# A nanobody against dihydrofolate reductase

The surface of dihydrofolate reductase that this nanobody covers brings together the enzyme's N-terminus, two helical stretches and the neighboring loops and strands. All structures and binding effects here are computed, so they are plausible guesses and not measurements.

Target sequence: MTNVTLIAAVGRNGVIGADNDMPWHLPEDFAFFKRSTMGHPMVMGRKTFDSIGRVLPGRRTIVVTRQADWSHSDVETAHSLSEALSLAGPVNEVFVCGGGQVYAEAMPWAHRLLITEVDQSPEGDVRFPEIDPTHWQETAREDRDGFSWVTYERG

Starting binder: EVQLVESGGGLVQPGGSLTLSCAASGFTVSINNSAWYRQAPGKKRELVAGINDEAVTLYMDSVKGRFTISRDNAKNSVYLQMNSLRAEDTAVYYCAANDGLEDKRYYWGQGTLVTVSS

The two are predicted to dock like this:
Amino acid sequence: MTNVTLIAAVGRNGVIGADNDMPWHLPEDFAFFKRSTMGHPMVMGRKTFDSIGRVLPGRRTIVVTRQADWSHSDVETAHSLSEALSLAGPVNEVFVCGGGQVYAEAMPWAHRLLITEVDQSPEGDVRFPEIDPTHWQETAREDRDGFSWVTYERG
Amino acid sequence: EVQLVESGGGLVQPGGSLTLSCAASGFTVSINNSAWYRQAPGKKRELVAGINDEAVTLYMDSVKGRFTISRDNAKNSVYLQMNSLRAEDTAVYYCAANDGLEDKRYYWGQGTLVTVSS
Repeated sequence: MTNVTLIAAVGRNGVIGADNDMPWHLPEDFAFFKRSTMGHPMVMGRKTFDSIGRVLPGRRTIVVTRQADWSHSDVETAHSLSEALSLAGPVNEVFVCGGGQVYAEAMPWAHRLLITEVDQSPEGDVRFPEIDPTHWQETAREDRDGFSWVTYERG
Repeated sequence: EVQLVESGGGLVQPGGSLTLSCAASGFTVSINNSAWYRQAPGKKRELVAGINDEAVTLYMDSVKGRFTISRDNAKNSVYLQMNSLRAEDTAVYYCAANDGLEDKRYYWGQGTLVTVSS
């Protein structure tokens, strides 16, 4: 099995999105996402892919969807998390990039969480899974203005 | 030295059953994440089933309801029960596991061949 890292920006209230939109705009965090994921496969749900709006260069994109006939010429398509992880192949690391259901399905398999803890509590219906402190330990924190980059490792 | 050794492969008719075993040595008491992969000739290796340290499982869609992954922590072993076997299940099956150390190292067995043929 490859190493699975979840990467997400999460509000203080656990919200990661509402109505297919991000509730914040953090250019510094997008740069962090880019440098963290560069050269590694990314697994994401179709709504997350649509929200990004393009295929990100330098990284394989694997889109998880229940739609049997969905395709995109520059991405790999999976119909389950297990198929997505199989398509990622035996690589050092795969990044799971959302949305909420994909995070929830992937959490039991993750060894590392790269969480941008945003100092906002927006209203929203999409939440990141609970980070259970009996299974997850904070191992790094880098504070910024209005958010922090936090690393959790499964332990 | 950490080792994973698969066993239980063989020739079986369509509709038959096999149990694969993966014995770990050199690990500490609990295997963190374990999985079975398979590779058929001319195809890429694919994830068949996984089980984590809390016994949460996942399966590739084509094996759901036919295959069951389980583990026995006392024997430091992982199993794959394969029922209702089909010709397309023919492959070399590999066990993979990690021990949850900071290095996040995954270990692989040598593989065991399953052939489903009349």

Numbering runs sequentially along each chain and follows no antibody scheme. Each step applies one or more mutations to the incumbent, the best design so far.

## CDR3 and CDR2 around target Trp109 and His111

Binder Asn98 hydrogen bonds to target His111. What comes of changing asparagine 98 to glutamate?

The mutation is predicted to be strongly deleterious. The binder can no longer be placed reliably, so its new contacts are unknown. A longer, charged side chain may be a poor substitute for the small neutral amide.

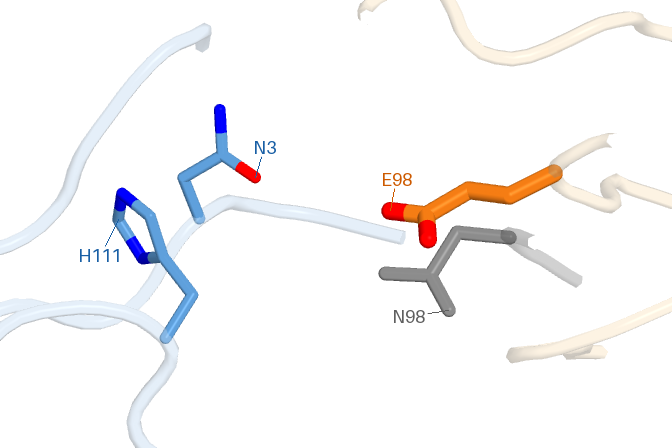
Binder asparagine 98 (gray) to glutamate (orange), with target Asn3 and His111 (blue). Only one of the repeated predictions is pictured each time, with dashes for its possible hydrogen bonds; the text follows the consensus of the predictions, so the two can differ.

Binder Asn52 hydrogen bonds to the backbone of target Pro108 and rests on Trp109. The backbone of binder Tyr59 bonds to target Ser82, and binder Tyr106 lies against target Met1. What if one step changes asparagine 52 to aspartate, tyrosine 59 to histidine and tyrosine 106 to leucine?

The calculation heavily disfavors the trio and yields no trustworthy pose. Aspartate cannot donate a hydrogen bond to a backbone carbonyl, which is one possible cause, but the three effects cannot be separated.

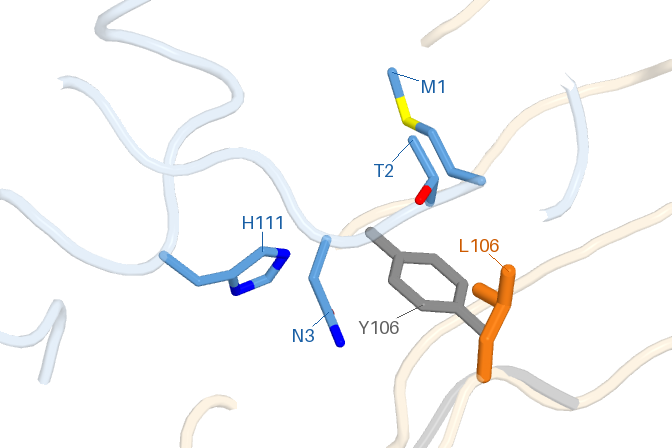
Tyrosine 106 to leucine, laid onto the earlier pose, with target Met1, Thr2, Asn3 and His111.

How does asparagine 52 to tyrosine fare alone, at that same contact with target Pro108 and Trp109?

It is far inferior by the score, and no dependable binding mode emerges. The large ring probably cannot fit where the amide reaches the target backbone.

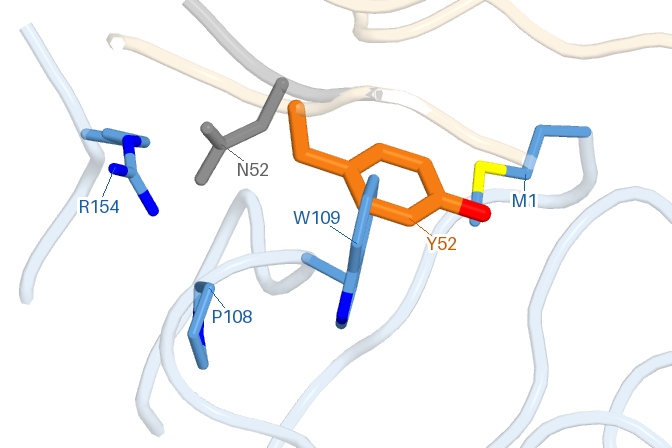
Asparagine 52 to tyrosine, laid onto the earlier pose, with target Pro108, Trp109 and Arg154.

Binder Thr57 only grazes target Trp109. What is the effect of threonine 57 to phenylalanine?

The calculation strongly disfavors it, leaving the binder's placement uncertain. So faint a contact does not explain the result, though the bulky ring might disturb the shape of CDR2.

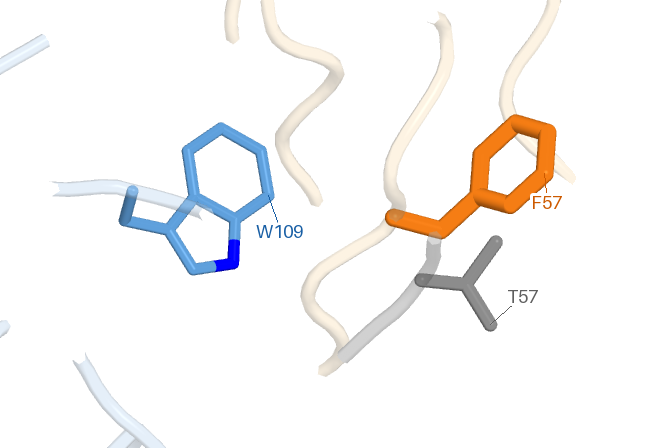
Threonine 57 to phenylalanine, with target Trp109.

Binder Lys104 bonds through its backbone to target Asn3, leans on target His111 and forms a salt bridge with target Glu153. What follows from lysine 104 to arginine?

This is predicted to be beneficial, and the variant becomes the incumbent. Arginine keeps the Asn3 and His111 contacts and adds a hydrogen bond to His111, though the salt bridge goes. Binder Tyr106 gains a bond to the backbone of target Thr2, while binder Tyr37 loses one to that of target Met1. The broad guanidinium group may suit the histidine better than lysine's amine does.

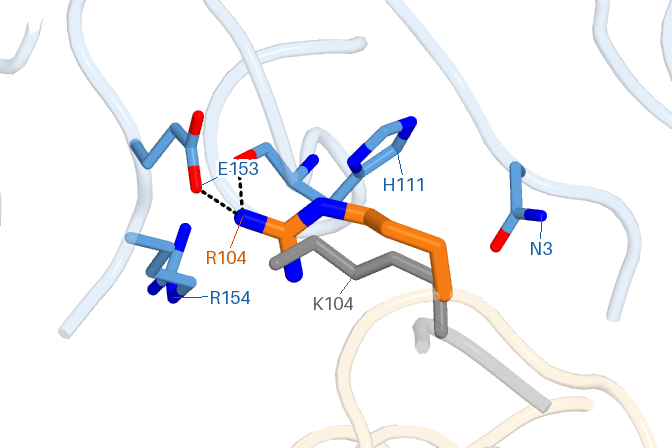
Lysine 104 to arginine, with target Asn3, His111 and Glu153.

Binder Leu58 sits against target Ser82 and Trp109. What does leucine 58 to valine do?

By the score it is far inferior to the incumbent, with no credible pose. Valine is shorter and branches closer to the backbone, so it likely fills this space poorly.

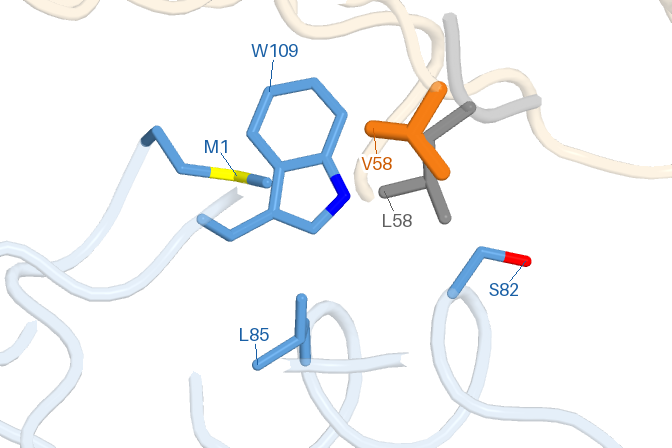
Leucine 58 to valine, with target Ser82, Leu85 and Trp109.

## The CDR3 tip and the patch at target Pro108

Binder Leu101 has no lasting contact with the target. Does leucine 101 to arginine matter?

The calculation favors it, and Arg101 joins Arg104 in the incumbent. The arginine finds no steady partner either, so contacts do not explain the gain. A charged residue may simply suit an exposed loop.

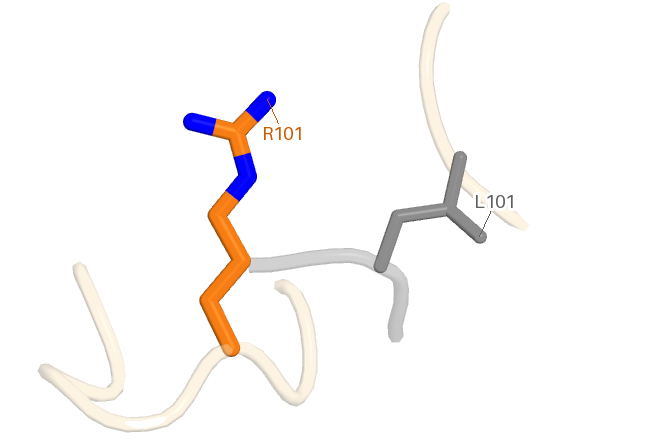
Leucine 101 to arginine, with the old binder laid onto the new pose and no target residue close enough to draw.

Binder Val56 rests on target Pro108. What happens with valine 56 to glutamate?

A strongly deleterious effect is predicted. Glutamate only brushes target Pro108 and Trp109. Binder Tyr37 and Arg45 gain contact with target Pro90, but binder Asn33 loses its bond to the target Trp109 backbone, and binder Glu54 its salt bridge to target Arg154. Another acid near binder Asp53 and Glu54 may unsettle the loop.

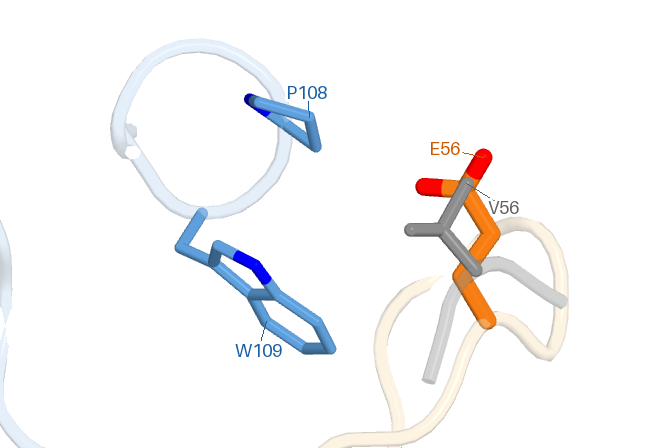
Valine 56 to glutamate, with target Pro108 and Trp109.

Binder Asn52 still bonds to the target Pro108 backbone and touches Trp109. How about asparagine 52 to leucine?

The variant is heavily disfavored by the calculation and cannot be positioned with confidence. Leucine is close in size but has no polar group, which suggests that the hydrogen bond matters.

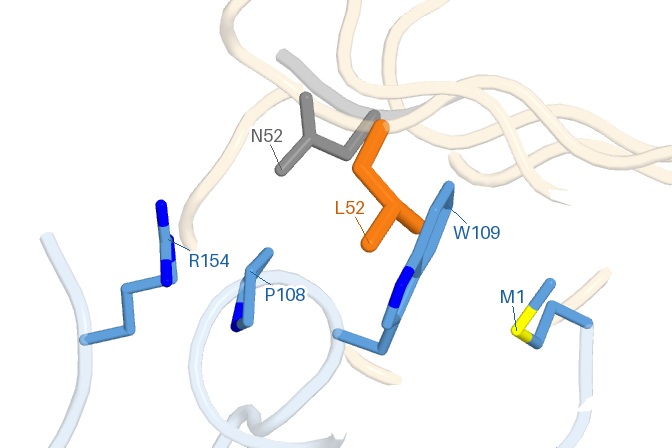
Asparagine 52 to leucine, laid onto the earlier pose, with target Pro108 and Trp109.

Binder Glu102 makes no persistent target contact. What does reversing its charge, glutamate 102 to arginine, bring?

The mutation is predicted to be about neutral, and the incumbent stays. Arginine also has no steady contact, so presumably the target senses little of either charge.

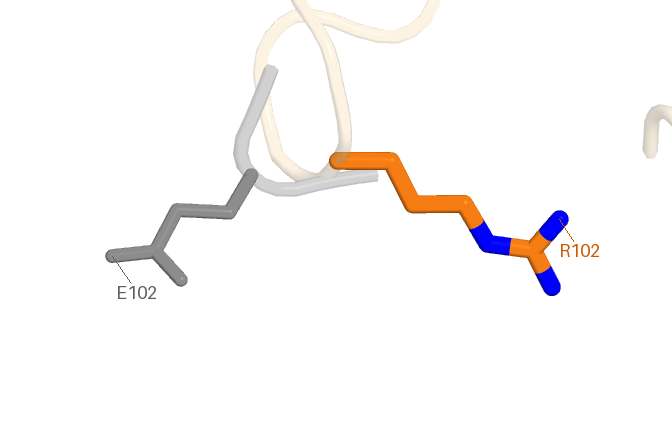
Glutamate 102 to arginine, with no target residue near enough to show.

## The target's N-terminus and helical stretches

Binder Val56 touches target Pro108, while binder Gly100 has no regular partner. Binder Tyr106 now bonds to the target Met1 backbone and lies against Met1 and Thr2. What results from combining valine 56 to lysine, glycine 100 to proline and tyrosine 106 to leucine?

The combination is superior by the score, and all three mutations are carried forward. Lys56 lies across target Pro108 and Trp109, Leu106 keeps contact with target Met1, and Pro100 has no steady partner. In the binder framework, Tyr37 gains a hydrogen bond to target Thr2, Arg45 meets target Pro90, and Leu47 reaches target Leu85. Lysine may cover the two rings without adding negative charge, and proline may stiffen CDR3, but no single mutation can be credited.

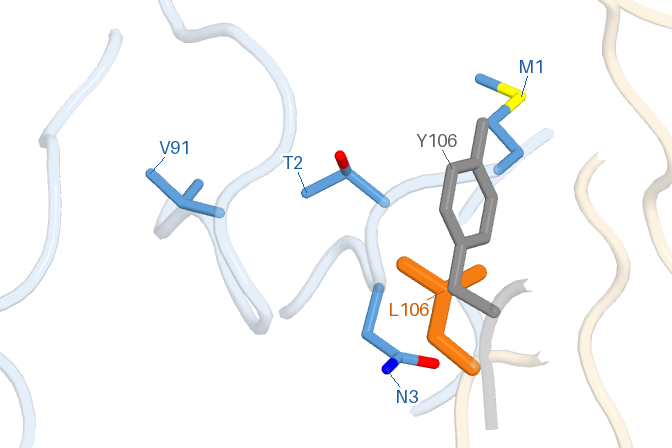
Tyrosine 106 to leucine, with target Met1, Thr2, Asn3 and Val91.

In this incumbent, binder Asn98 nestles against target Met1 and hydrogen bonds to its backbone and to target Asn3. How does asparagine 98 to phenylalanine compare?

It is far inferior by the score. The ring contacts target Asn3 and His111 but makes neither hydrogen bond. Despite new packing by binder Pro100 and Leu106, binder Asn33 and Arg104 lose their bonds to target Trp109 and Asn3, and binder Tyr37 leaves target Met1. Nonpolar contact apparently cannot replace the polar network.

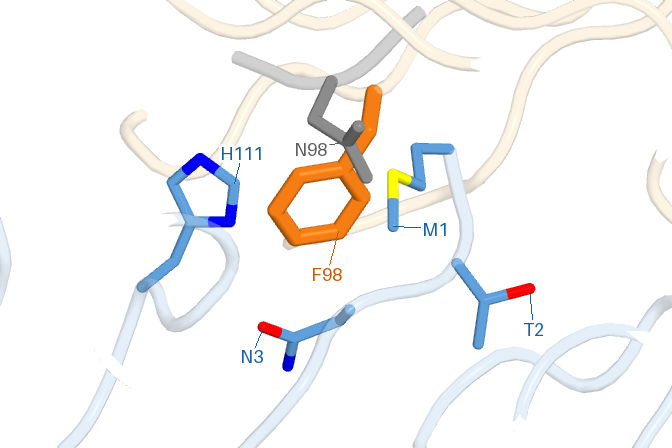
Asparagine 98 to phenylalanine, with target Met1, Asn3 and His111.

Binder Asn52 holds target Pro108 and Trp109, binder Thr57 skims that tryptophan, and the binder Tyr59 backbone bonds to target Ser82. What of asparagine 52 to serine, threonine 57 to phenylalanine and tyrosine 59 to histidine together?

This step is predicted to be strongly deleterious. Ser52 touches Trp109 but loses the Pro108 bond, Phe57 remains marginal, and His59 has no steady contact. New contacts from binder Ala96, Asn98 and Pro100 do not compensate. Serine may be too short, although Phe57 is already disfavored alone in an earlier step.

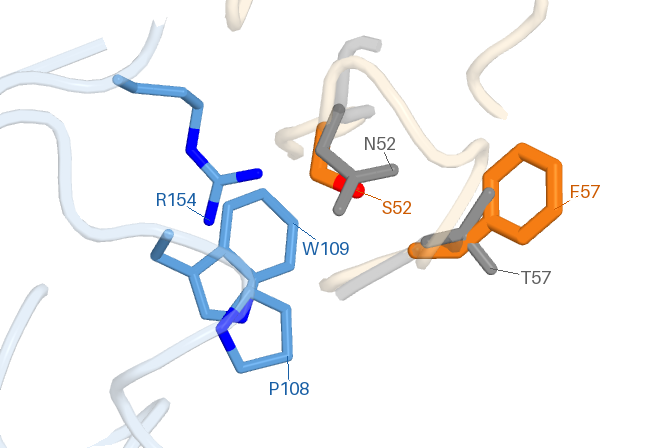
Asparagine 52 to serine and threonine 57 to phenylalanine, with target Pro108, Trp109 and Arg154.

With binder Asn98 bonded to target Met1 and Asn3, what does asparagine 98 to leucine give?

The calculation disfavors it. Leucine touches target Asn3 and His111 without hydrogen bonding. Binder Leu47 gains contact with target Met1 as binder Tyr37 loses it, and binder Asn33 gives up its bond to target Trp109. Since the size changes little, the missing amide is the likely cause.

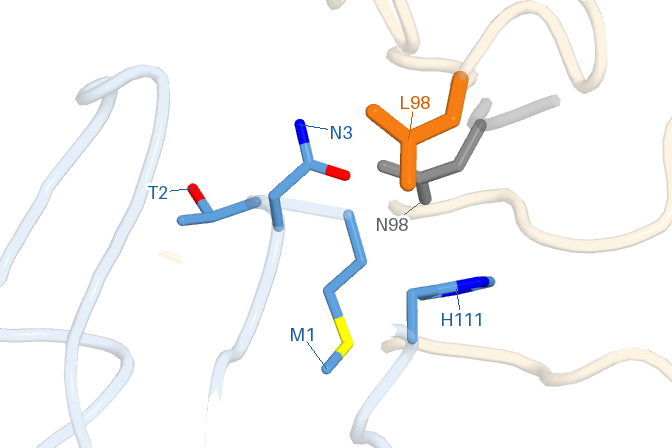
Asparagine 98 to leucine, with target Met1, Asn3 and His111.

Binder Leu58 still lies against target Ser82 and Trp109. What is the outcome of leucine 58 to isoleucine?

The isomer is inferior by the score. It keeps both partners, and binder Ala96 even gains a backbone bond to target Met1, so the contacts offer no clear explanation. Isoleucine and valine both branch at the beta carbon, a shape that may fit badly here.

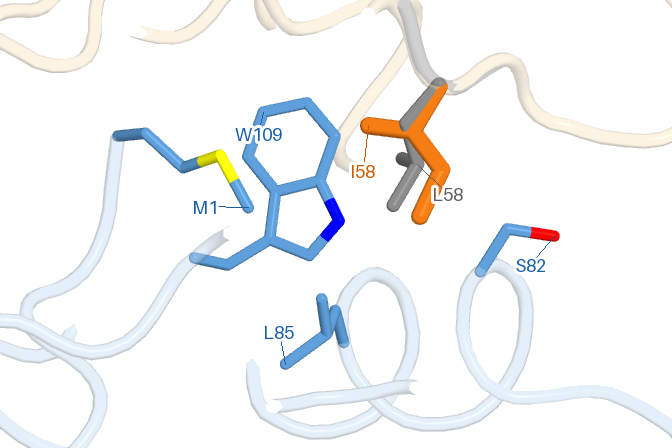
Leucine 58 to isoleucine, with target Ser82, Leu85 and Trp109.

Binder Ile51 scarcely reaches target Trp109, and the binder Tyr59 backbone bonds to target Ser82. Binder Arg104 bonds to target Asn3, rests on His111 and pairs with Glu93, close to the like charge of target Arg112. What follows from isoleucine 51 to valine, tyrosine 59 to isoleucine and arginine 104 to tyrosine?

The set is predicted to be deleterious. Val51 stays peripheral and Ile59 merely grazes Ser82. Tyr104 keeps the backbone bond and contacts target Asn3, His111 and Arg112, but has no salt bridge. Losing that bridge or the Ser82 bond may outweigh any relief of repulsion.

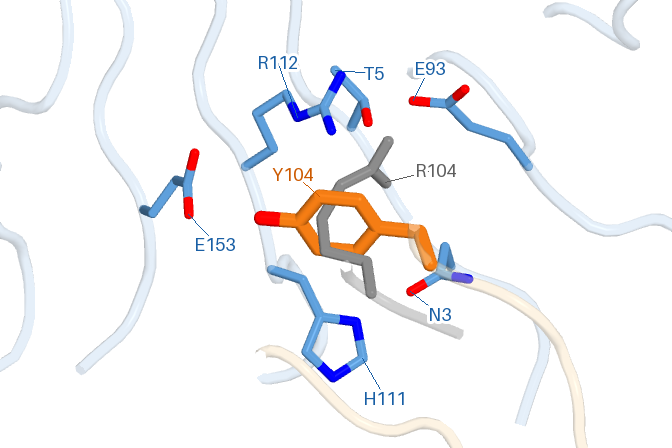
Arginine 104 to tyrosine, with target Asn3, Glu93, His111 and Arg112.

Binder Asn33 touches target Met1 and bonds to the target Trp109 backbone. Binder Tyr59 bonds to target Ser82, and binder Asn98 to target Met1 and Asn3. How do asparagine 33 to arginine, tyrosine 59 to phenylalanine and asparagine 98 to aspartate fare?

The calculation strongly disfavors them. Arg33 keeps the Trp109 bond and engages target His111, Phe59 keeps its backbone bond, and binder Asp61 gains a bond to target Ser82. Asp98, however, retains only a glancing contact with target His111. Its lost bonds are a plausible cause, though this step does not isolate them.

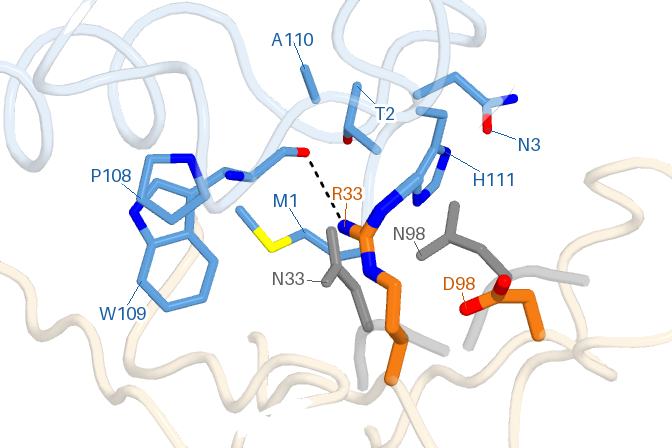
Asparagine 33 to arginine and asparagine 98 to aspartate, with target Met1, Asn3, Trp109 and His111.

## The whole interface

The best design carries Lys56, Pro100, Arg101, Arg104 and Leu106. It is far superior to the start by the score, and its interface is predicted with confidence.

Final binder: EVQLVESGGGLVQPGGSLTLSCAASGFTVSINNSAWYRQAPGKKRELVAGINDEAKTLYMDSVKGRFTISRDNAKNSVYLQMNSLRAEDTAVYYCAANDPREDRRLYWGQGTLVTVSS

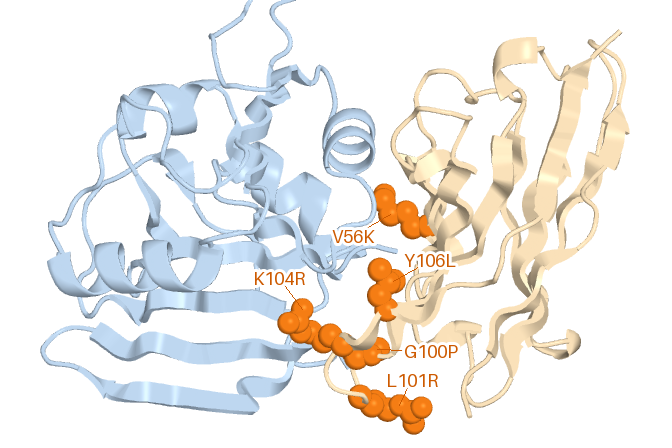
The final complex, with the target pale blue, the binder pale orange and side chains that differ from the start as orange spheres.

The predictions favor small neutral amides that bond to the target's backbone: binder Asn52 at target Pro108, and binder Asn98 at target Met1. Binder Asn33 makes a similar bond to target Trp109, though it is never tested alone. Around these, binder Leu58 covers target Ser82 and Trp109, while binder Ala35, Tyr37 and Leu106 surround target Met1.

Among charged residues, the predictions favor arginine at binder position 104, beside target His111 and Glu93, and accommodate lysine at binder position 56. Binder Asp53 and Glu54 pair with target Arg154. The CDR3 tip offers more freedom, with arginine preferred to leucine at 101.

On this computed evidence, the binder mutations to avoid are replacements of Asn52 or Asn98, beta-branched residues at 58, glutamate at 56 and phenylalanine at 57.